User: A phenylalanine on a loop of my target, a DUF1540 domain-containing protein from Bacillota, lies against a designed nanobody. What surrounds it?

Target: MTKLNCCVESCAFNKSECCCLNNIEVGGHKAEAPTNTCCQSFEEKSEAFTNDAMEPEMHLEVACEAKNCVYNSQGMCDAEHIDIAGISASAIGETLCATFHCE

Starting nanobody: QVQLVESGGRLVQTGGSLRLSCAASGDSFSNITMGWFRQAPGKEREFVAAIYRVGNITYYADSVAGRFTISRDNAKNTVALQMNSLKPEDTAIYYCAARLVTRSRPATDYWGQGTQVTVSS

Predicted structure:
């Protein structure tokens, strides 16, 4: 379980910079920098599909395709805390994992 | 492009049950959040239920919570709405909706043509 902070306020699952999902997927196979990653679970808010009844999760499971990230353990993130960025994102590719680090 | 075809709307008695179905065809079905909306005569279209593409997370409008269940079958590219304990207030045209989420473009919403549900008192 990883503590998540998400500044992507345009995401349907964002509440108070937390995520209402209990698991997410981070993309970025062969990423070399945070900008090569993304939150695959991102979905842009819409007037029709916005759900005010969802509750944010403080900790959640993070699956991650970026196997070269120092925090990736067999496709899962083992970082204690991650940040998802991409203010005003309207598509998955405009999001990123700011915590990504490769050696 | 996503095309949506609803089916299953009909006349039912108060307290009865009805199952609506929506078949989705077109591009990347795995990237689609599905939902149901309804519009009664003289009223605005209102949200009923949704099932997100991520984790099959579901949520419902307060007016139908506990009575309606949304489900999806990704193998058949369908979504269903099981409606139990129907009330005359549930009378409406029910629309299937889909939201296509892509890597590079803003999300696009698609709508079906609607199926009529009438609940007699």
């Amino acid at each position: 379980m990883t503590k998540l902070n998400c500044c992507v306020e345009s995401c349907a699952f964002n509440k108070s910079e937390c995520c209402c999902l209990n698991n997410i997927e981070v993309g970025g196979h062969k990423a070399e920098a945070p900008t090569n990653t993304c939150c695959q679970s991102f979905e842009e808010k819409s007037e029709a599909f916005t759900n005010d009844a969802m509750e944010p999760e403080m900790h959640l499971e993070v699956a991650c395709e970026a196997k070269n990230c120092v925090y990736n353990s067999q496709g899962m993130c083992d970082a204690e805390h991650i940040d998802i960025a991409g203010i005003s994102a309207s598509a998955i590719g405009e999001t990123l994992c700011a915590t990504f680090h490769c050696e | 492009q996503v095309q949506l075809v609803e089916s299953g709307g009909r006349l039912v008695q108060t307290g009865g049950s009805l199952r609506l179905s929506c078949a989705a065809s077109g591009d990347s079905f795995s990237n689609i959040t599905m939902g149901w909306f309804r519009q009664a005569p003289g009223k605005e279209r209102e949200f009923v239920a949704a099932i997100y593409r991520v984790g099959n997370i579901t949520y419902y409008a307060d007016s139908v919570a506990g009575r309606f269940t949304i489900s999806r079958d990704n193998a058949k590219n369908t979504v269903a709405l099981q409606m139990n304990s129907l009330k005359p207030e549930d009378t409406a045209i029910y629309y299937c909706a889909a939201r296509l989420v892509t890597r590079s473009r803003p999300a696009t919403d698609y709508w079906g043509q609607g199926t009529q549900v009438t609940v007699s008192s």

Model: That is target Phe49, numbering sequentially along each chain rather than by an antibody scheme. Binder Thr33, Phe37, Ala50, Ala97 and Arg99 gather around it. Nearby, target Glu43 meets all three of the binder's CDR loops, and CDR3 runs along target Ile92 and Gly93. All structures and binding outcomes here are computed, with no affinity measurements behind them.

User: In CDR2, Tyr52 touches target Phe13, Glu43 and Met54 and hydrogen-bonds to the Phe49 backbone. In CDR3, Pro106 rests on target Ser90. Is Tyr52 to Leu with Pro106 to Tyr harmful or helpful?

Model: Very harmful, the predictions suggest. No reliable bound arrangement emerges, so there are no new contacts to read. Either losing an aromatic ring or freeing a proline-constrained loop could be responsible. The starting design remains the incumbent, the best so far.

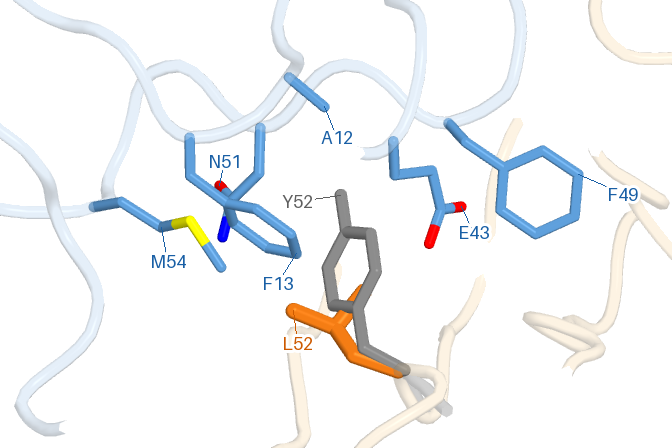
Tyr52 to Leu, overlaid on the earlier pose near target Phe13, Glu43 and Phe49, with the old side chain gray, the new one orange and target residues blue. Dashes in these pictures mark polar contacts in a single prediction; only those that persist from model to model count as bonds in the text.

User: Asp109 in CDR3 only grazes target Ser46 and Phe49. How does Asp109 to Glu fare against the incumbent?

Model: It is predicted to fare better, and becomes the incumbent. Glu109 keeps the charge and adds reach, but merely brushes target Ser46, so the contacts leave the gain unexplained.

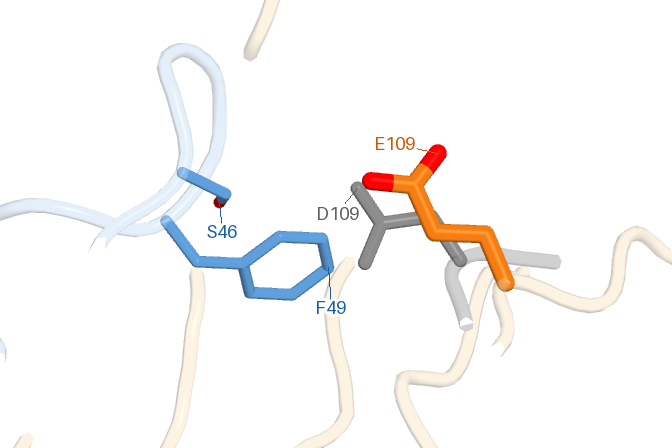
Asp109 to Glu beside target Ser46 and Phe49.

User: Tyr59 in CDR2 hydrogen-bonds to the backbone of target Phe49 and Thr50, and lies against both and Asn51. I'm worried Tyr59 to Met might wreck binding. Should I be?

Model: Yes, binding is predicted to worsen. Met59 touches target Thr50 and Met54 but makes neither hydrogen bond, and binder Tyr52 loses its bond to target Phe49. This exposed backbone probably suits a hydroxyl held on a rigid ring.

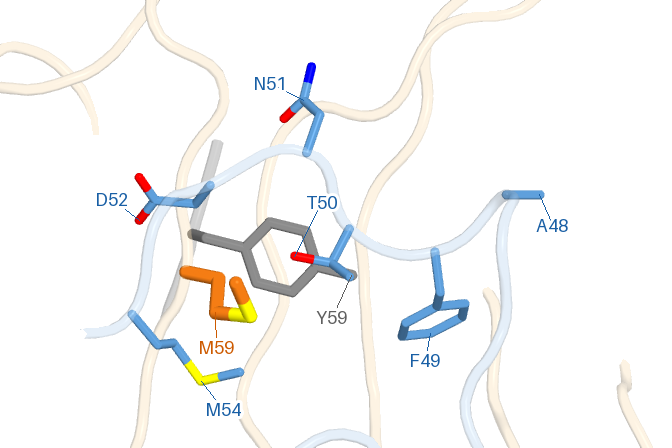
Tyr59 to Met near target Phe49, Thr50, Asn51 and Met54.

User: Thr33 in CDR1 hydrogen-bonds to target Glu43 and touches Phe49, while Arg103 in CDR3 pairs backbones with target Ile92 and Gly93. If built, would Thr33 to Tyr with Arg103 to Ile beat the incumbent?

Model: Probably not; it is predicted to fall far short. The binder finds no convincing placement. Tyrosine may crowd the space threonine fits, or isoleucine may disturb the loop, but their effects cannot be separated.

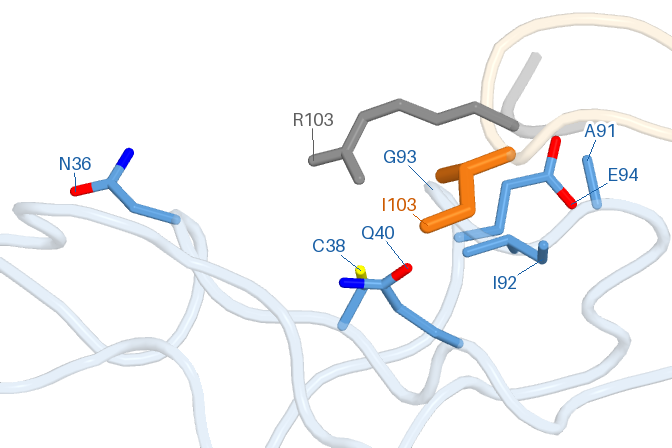
Arg103 to Ile, overlaid on the earlier pose near target Ile92 and Gly93.

User: Val101 in CDR3 sits against target Glu43 and Ile92. Does Val101 to Pro hurt or help?

Model: It hurts predicted binding badly, leaving no dependable model of the complex. Proline restricts the backbone and removes an amide hydrogen, which may distort the adjoining stretch that pairs with target Ile92.

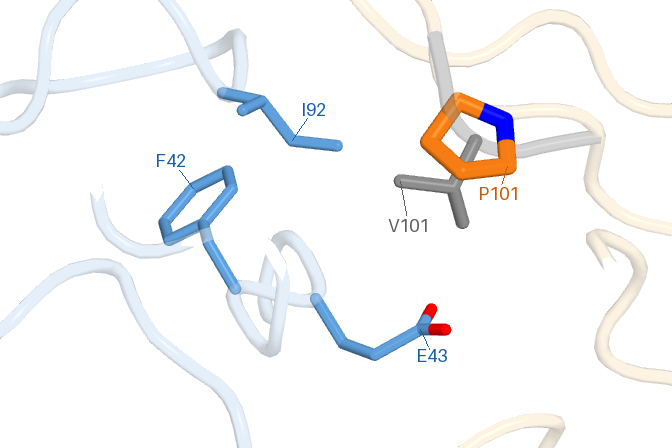
Val101 to Pro beside target Phe42, Glu43 and Ile92.

User: Arg53 in CDR2 forms a salt bridge with target Glu43 and hydrogen-bonds to the backbone of target Gln40 and Phe42. Briefly, how does Arg53 to Tyr compare with the incumbent?

Model: It fares far worse in the predictions, with no trustworthy binding geometry. Arginine offers a positive charge and several hydrogen-bond donors at once, and neutral tyrosine probably cannot satisfy this cluster of acceptors.

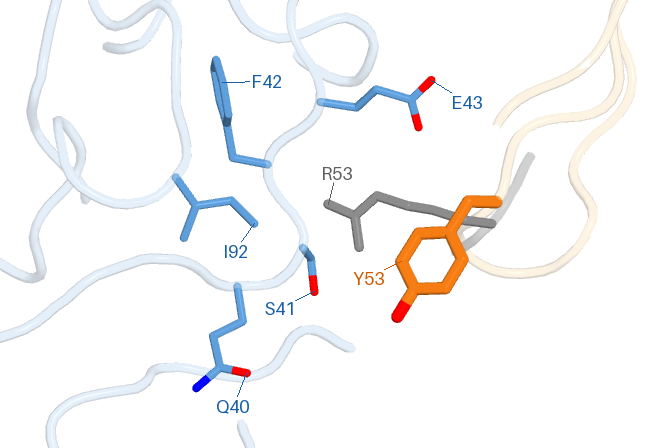
Arg53 to Tyr near target Gln40, Phe42 and Glu43.

User: Given that Val101 contacts target Glu43 and Ile92, should I worry about Val101 to Leu?

Model: Yes, binding is expected to weaken. Leu101 touches target Phe42 and Ile92. Binder Arg99 gains a salt bridge to target Glu44 but leaves Ser46, and the backbone of binder Ala107 gains a hydrogen bond to that same glutamate. The longer side chain may shift the loop at a cost those bonds do not repay.

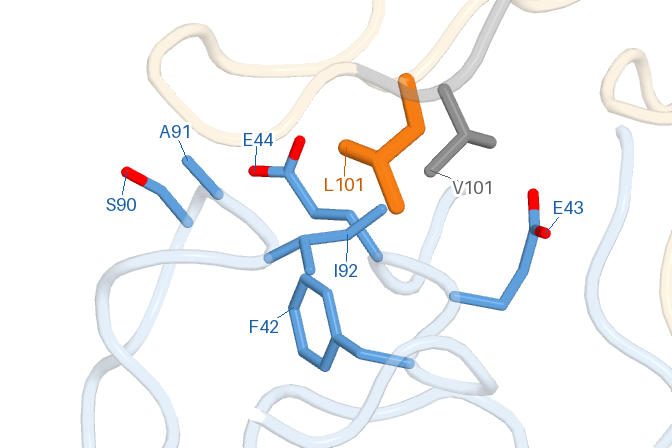
Val101 to Leu among target Phe42, Glu43, Glu44 and Ile92.

User: In CDR2, Val54 contacts target Phe13, Leu21 and Ser41, while Ile57 skims target Leu21 and Met54. Would a variant with Val54 to Phe and Ile57 to Arg beat the incumbent?

Model: Probably not; its computed binding falls short. Phe54 spreads across target Leu21, Asn23, Ile24, Glu25 and Ser41 but leaves Phe13, and binder Arg57 hydrogen-bonds to the backbone of target Cys20. The broader contact does not explain the decline, and neither mutation can be blamed alone.

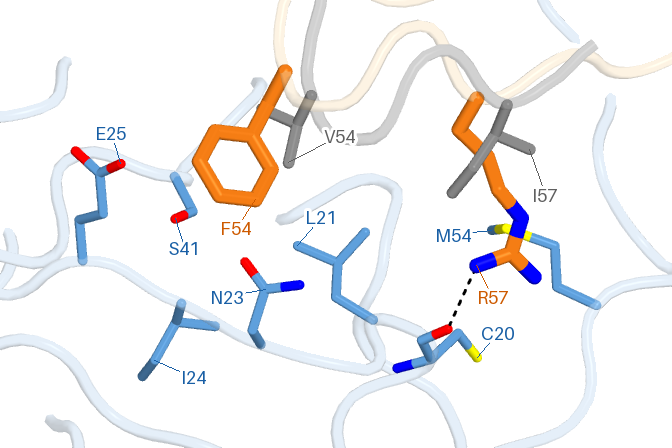
Val54 to Phe and Ile57 to Arg near target Cys20, Leu21, Glu25 and Ser41.

User: In the incumbent, Tyr52 touches target Phe13 and bonds to the Phe49 backbone. Is Tyr52 to Leu on its own harmful or helpful?

Model: Severely harmful, apparently, with no credible complex predicted. This mutation therefore needs no change at binder Pro106 to do damage. Leucine is hydrophobic too, but probably lacks the flat face and reach that suit target Phe13.

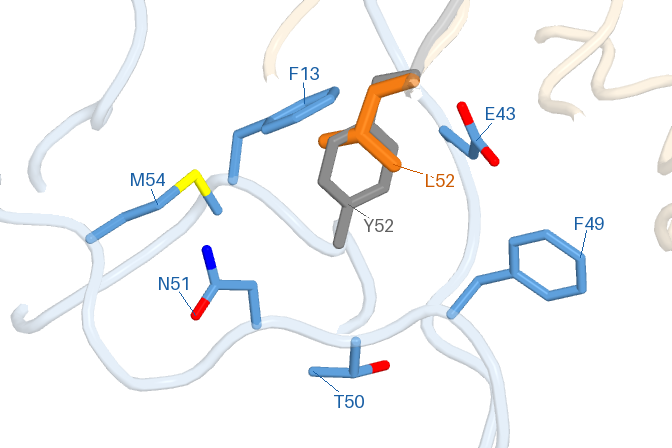
Tyr52 to Leu, overlaid on the earlier pose beside target Phe13, Phe49 and Met54.

User: Ser104 in CDR3 scarcely reaches target Ala91. How does Ser104 to Val fare?

Model: About equally in predicted binding, so the incumbent stays. Val104 makes the same glancing contact, probably burying too little surface for its hydrophobicity to matter.

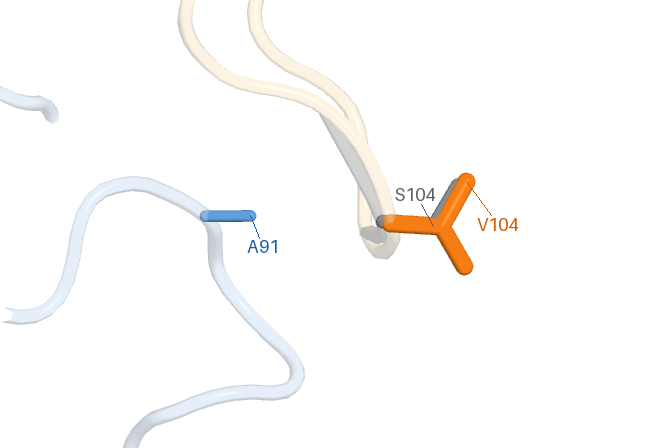
Ser104 to Val beside target Ala91.

User: Ala107 in CDR3 lightly brushes target Glu44 and Ser90. Is there reason to fear Ala107 to Asn?

Model: Yes, binding is predicted to worsen. Asn107 does hydrogen-bond to the backbone of target Glu44, so the contacts offer no clear cause. Stripping water from the amide may cost more than the bond returns.

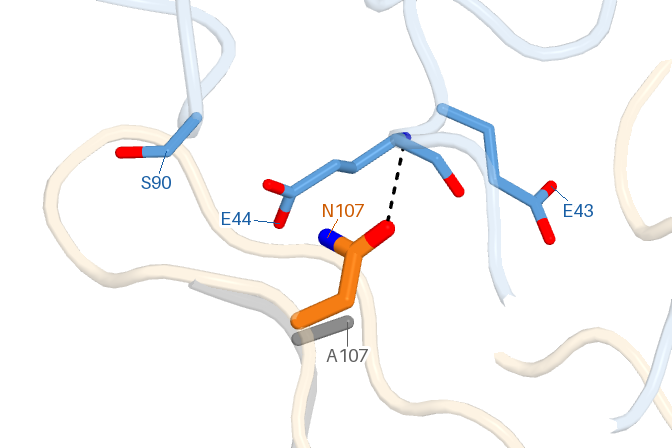
Ala107 to Asn near target Glu43, Glu44 and Ser90.

User: Suppose Tyr52 to Arg were built, replacing the residue that meets target Phe13 and the Phe49 backbone. Would it beat the incumbent?

Model: Probably not; modelled binding falls far short, and the binder's placement is uncertain. Arginine has length and hydrogen-bond donors, but like leucine it lacks the aromatic ring this spot seems to prefer.

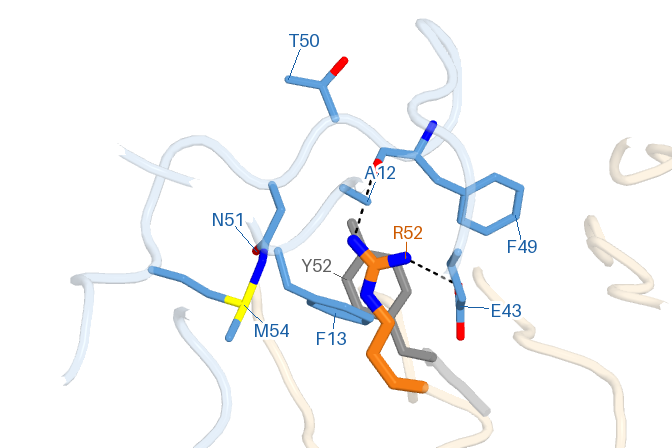
Tyr52 to Arg near target Phe13, Glu43 and Phe49.

User: Is Val101 to Tyr, at the contact with target Glu43 and Ile92, harmful or helpful?

Model: Harmful, according to the predictions. Tyr101 touches and hydrogen-bonds to target Glu43 and bonds to the Glu44 backbone, but leaves Ile92. Binder Tyr59 loses its bonds to target Phe49 and Thr50, and binder Arg99 its salt bridge to target Glu43. Taken with proline and leucine, this suggests the position needs valine's compact shape and ordinary backbone.

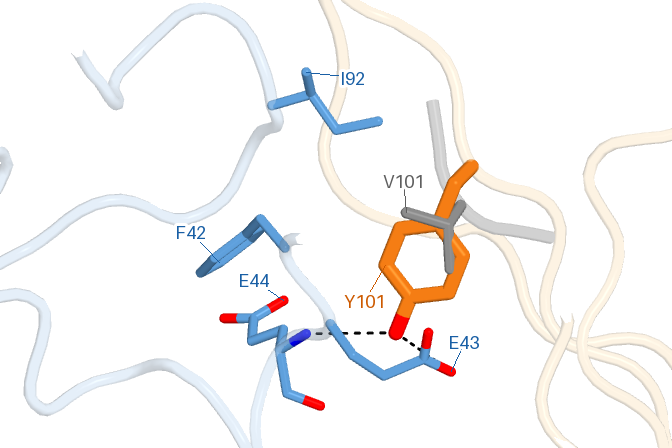
Val101 to Tyr among target Glu43, Glu44 and Ile92.

User: Arg99 in CDR3 forms that salt bridge with target Glu43, bonds to the Glu44 backbone and touches Ser46 and Phe49. How does Arg99 to Lys fare?

Model: It fares better in the predictions, and joins Glu109 in the incumbent. Lys99 keeps the salt bridge and backbone bond while lying against target Glu43 and Phe49. The backbone of binder Ala107 gains a bond to target Glu44, although binder Tyr52 loses its bond to target Phe49. A slimmer cation may fit this crowded spot more easily.

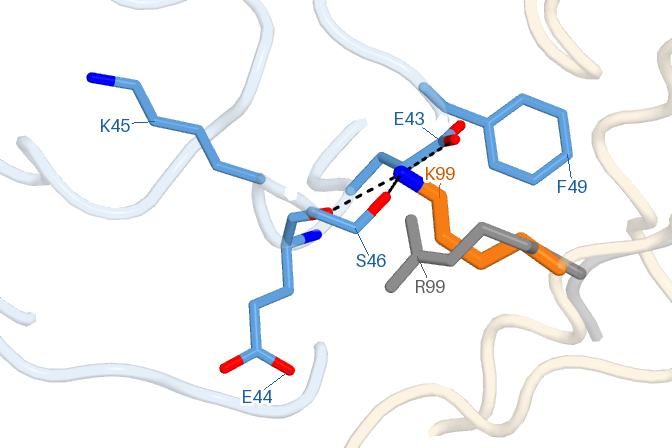
Arg99 to Lys beside target Glu43, Glu44, Ser46 and Phe49.

User: Tyr52 now rests against target Phe13 and Glu43, and Thr102 in CDR3 pairs backbones with target Ile92. Should I worry about Tyr52 to His with Thr102 to Ser?

Model: Yes, predicted binding drops sharply, and no well-defined complex appears. The earlier Tyr52 replacements make the smaller, more polar histidine the likelier cause, though this variant does not isolate it.

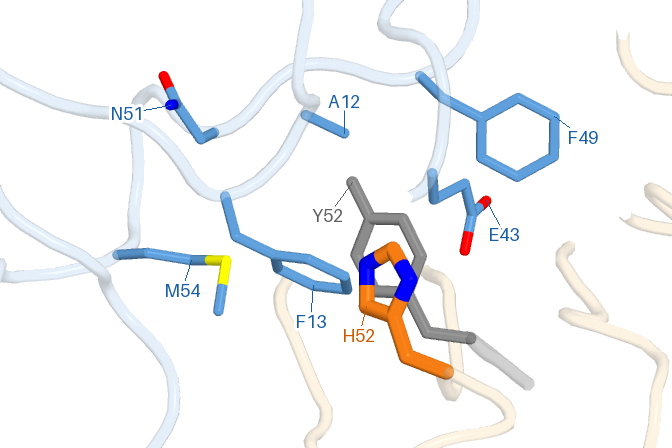
Tyr52 to His near target Phe13, Glu43 and Met54.

User: Tyr59 bonds to the backbone of target Phe49 and Thr50 and touches Thr50 and Asn51. Would Tyr59 to Leu outdo the incumbent?

Model: Probably not; it is expected to bind less well. Leu59 retains only the contact with target Asn51, though binder Arg103 gains a backbone bond to target Ile92. As with methionine, losing tyrosine's hydrogen bonds is a plausible cause.

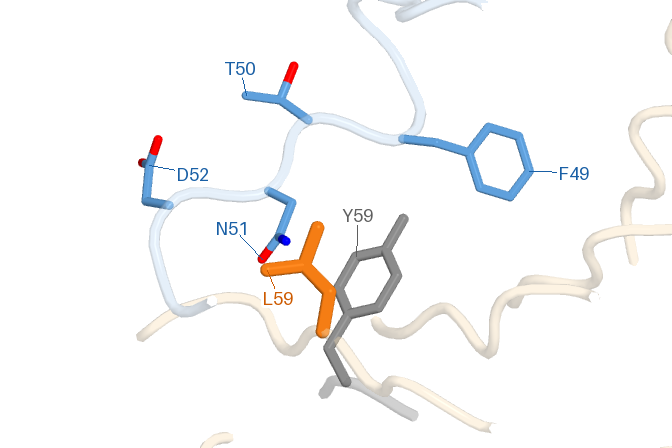
Tyr59 to Leu beside target Phe49, Thr50 and Asn51.

User: In the incumbent, Thr102 pairs backbones with target Ile92, and Arg103 with target Gly93. Is Thr102 to Ser with Arg103 to Tyr harmful or helpful?

Model: Helpful, the predictions indicate, and both enter the incumbent. Ser102 keeps its backbone bond, while Tyr103 makes backbone bonds to target Ile92 and Gly93 and also nestles against them. A ring may cover this small helical patch well, since glycine leaves room for close approach, but neither mutation can take sole credit.

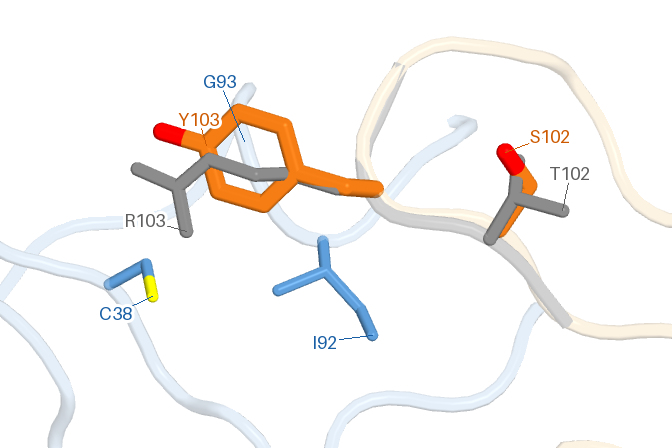
Arg103 to Tyr and Thr102 to Ser near target Cys38, Ile92 and Gly93.

User: Ser104 still only skims target Ala91. How does Ser104 to Asn compare?

Model: Its computed binding is about equal, so serine stays. Asn104 remains at the fringe of target Ala91. Together with valine, it suggests a tolerant position that contributes little.

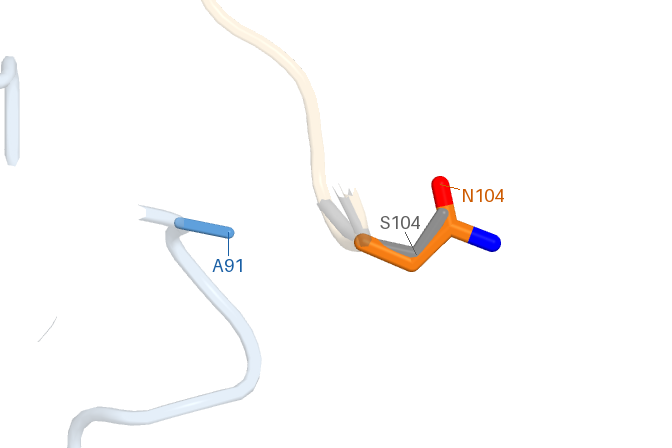
Ser104 to Asn beside target Ala91.

User: Ser102 holds target Ile92 through a backbone hydrogen bond. I'm worried Ser102 to Leu might spoil binding. Should I be?

Model: Yes, binding is predicted to weaken. Leu102 keeps that bond, so the contacts do not account for the loss. A small polar residue may support the loop better than a bulky hydrophobe with no target surface to cover.

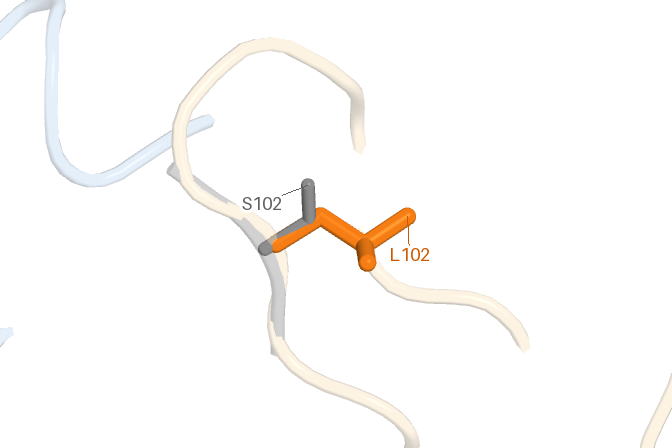
Ser102 to Leu, with no target residue close enough to be drawn.

User: Which design comes out best overall?

Model: The one carrying Asp109 to Glu, Arg99 to Lys, Thr102 to Ser and Arg103 to Tyr, all in CDR3: QVQLVESGGRLVQTGGSLRLSCAASGDSFSNITMGWFRQAPGKEREFVAAIYRVGNITYYADSVAGRFTISRDNAKNTVALQMNSLKPEDTAIYYCAAKLVSYSRPATEYWGQGTQVTVSS

It is predicted to bind far better than the start, with moderate confidence in the modelled interface. In this complex, binder Glu109 hydrogen-bonds to target Ser46, and framework Trp111 touches target Ala48.

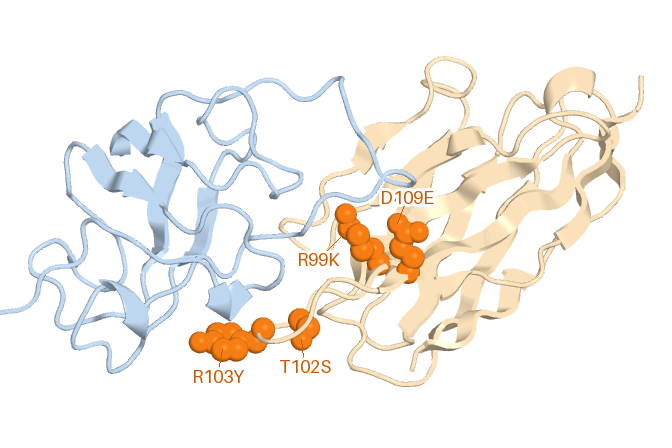
The whole final complex, with the target pale blue, the binder pale orange and side chains that differ from the start as orange spheres.

User: What does this target want from a binder?

Model: The predictions favor a pocket around target Phe49, lined by binder Thr33, Phe37, Ala50 and Ala97, although none of those is varied alone. They also favor positive partners for target Glu43 that bond to the neighboring backbone, namely binder Arg53 and Lys99.

Elsewhere on the binder, they favor tyrosine at 52, apparently for its ring against target Phe13, and at 59, where its hydroxyl can reach the target backbone. CDR3 does best with compact Val101, the Ser102 and Tyr103 pair along target Ile92 and Gly93, and glutamate at 109. Position 104 tolerates both replacements tried.

The predictions argue against replacing Tyr52, Arg53 or Tyr59, and against proline or larger residues at 101, leucine at 102, asparagine at 107, and Phe54 combined with Arg57. Several variants add contacts yet lose predicted affinity, so the favored changes are those that preserve the fit around target Glu43, Phe49 and Ile92.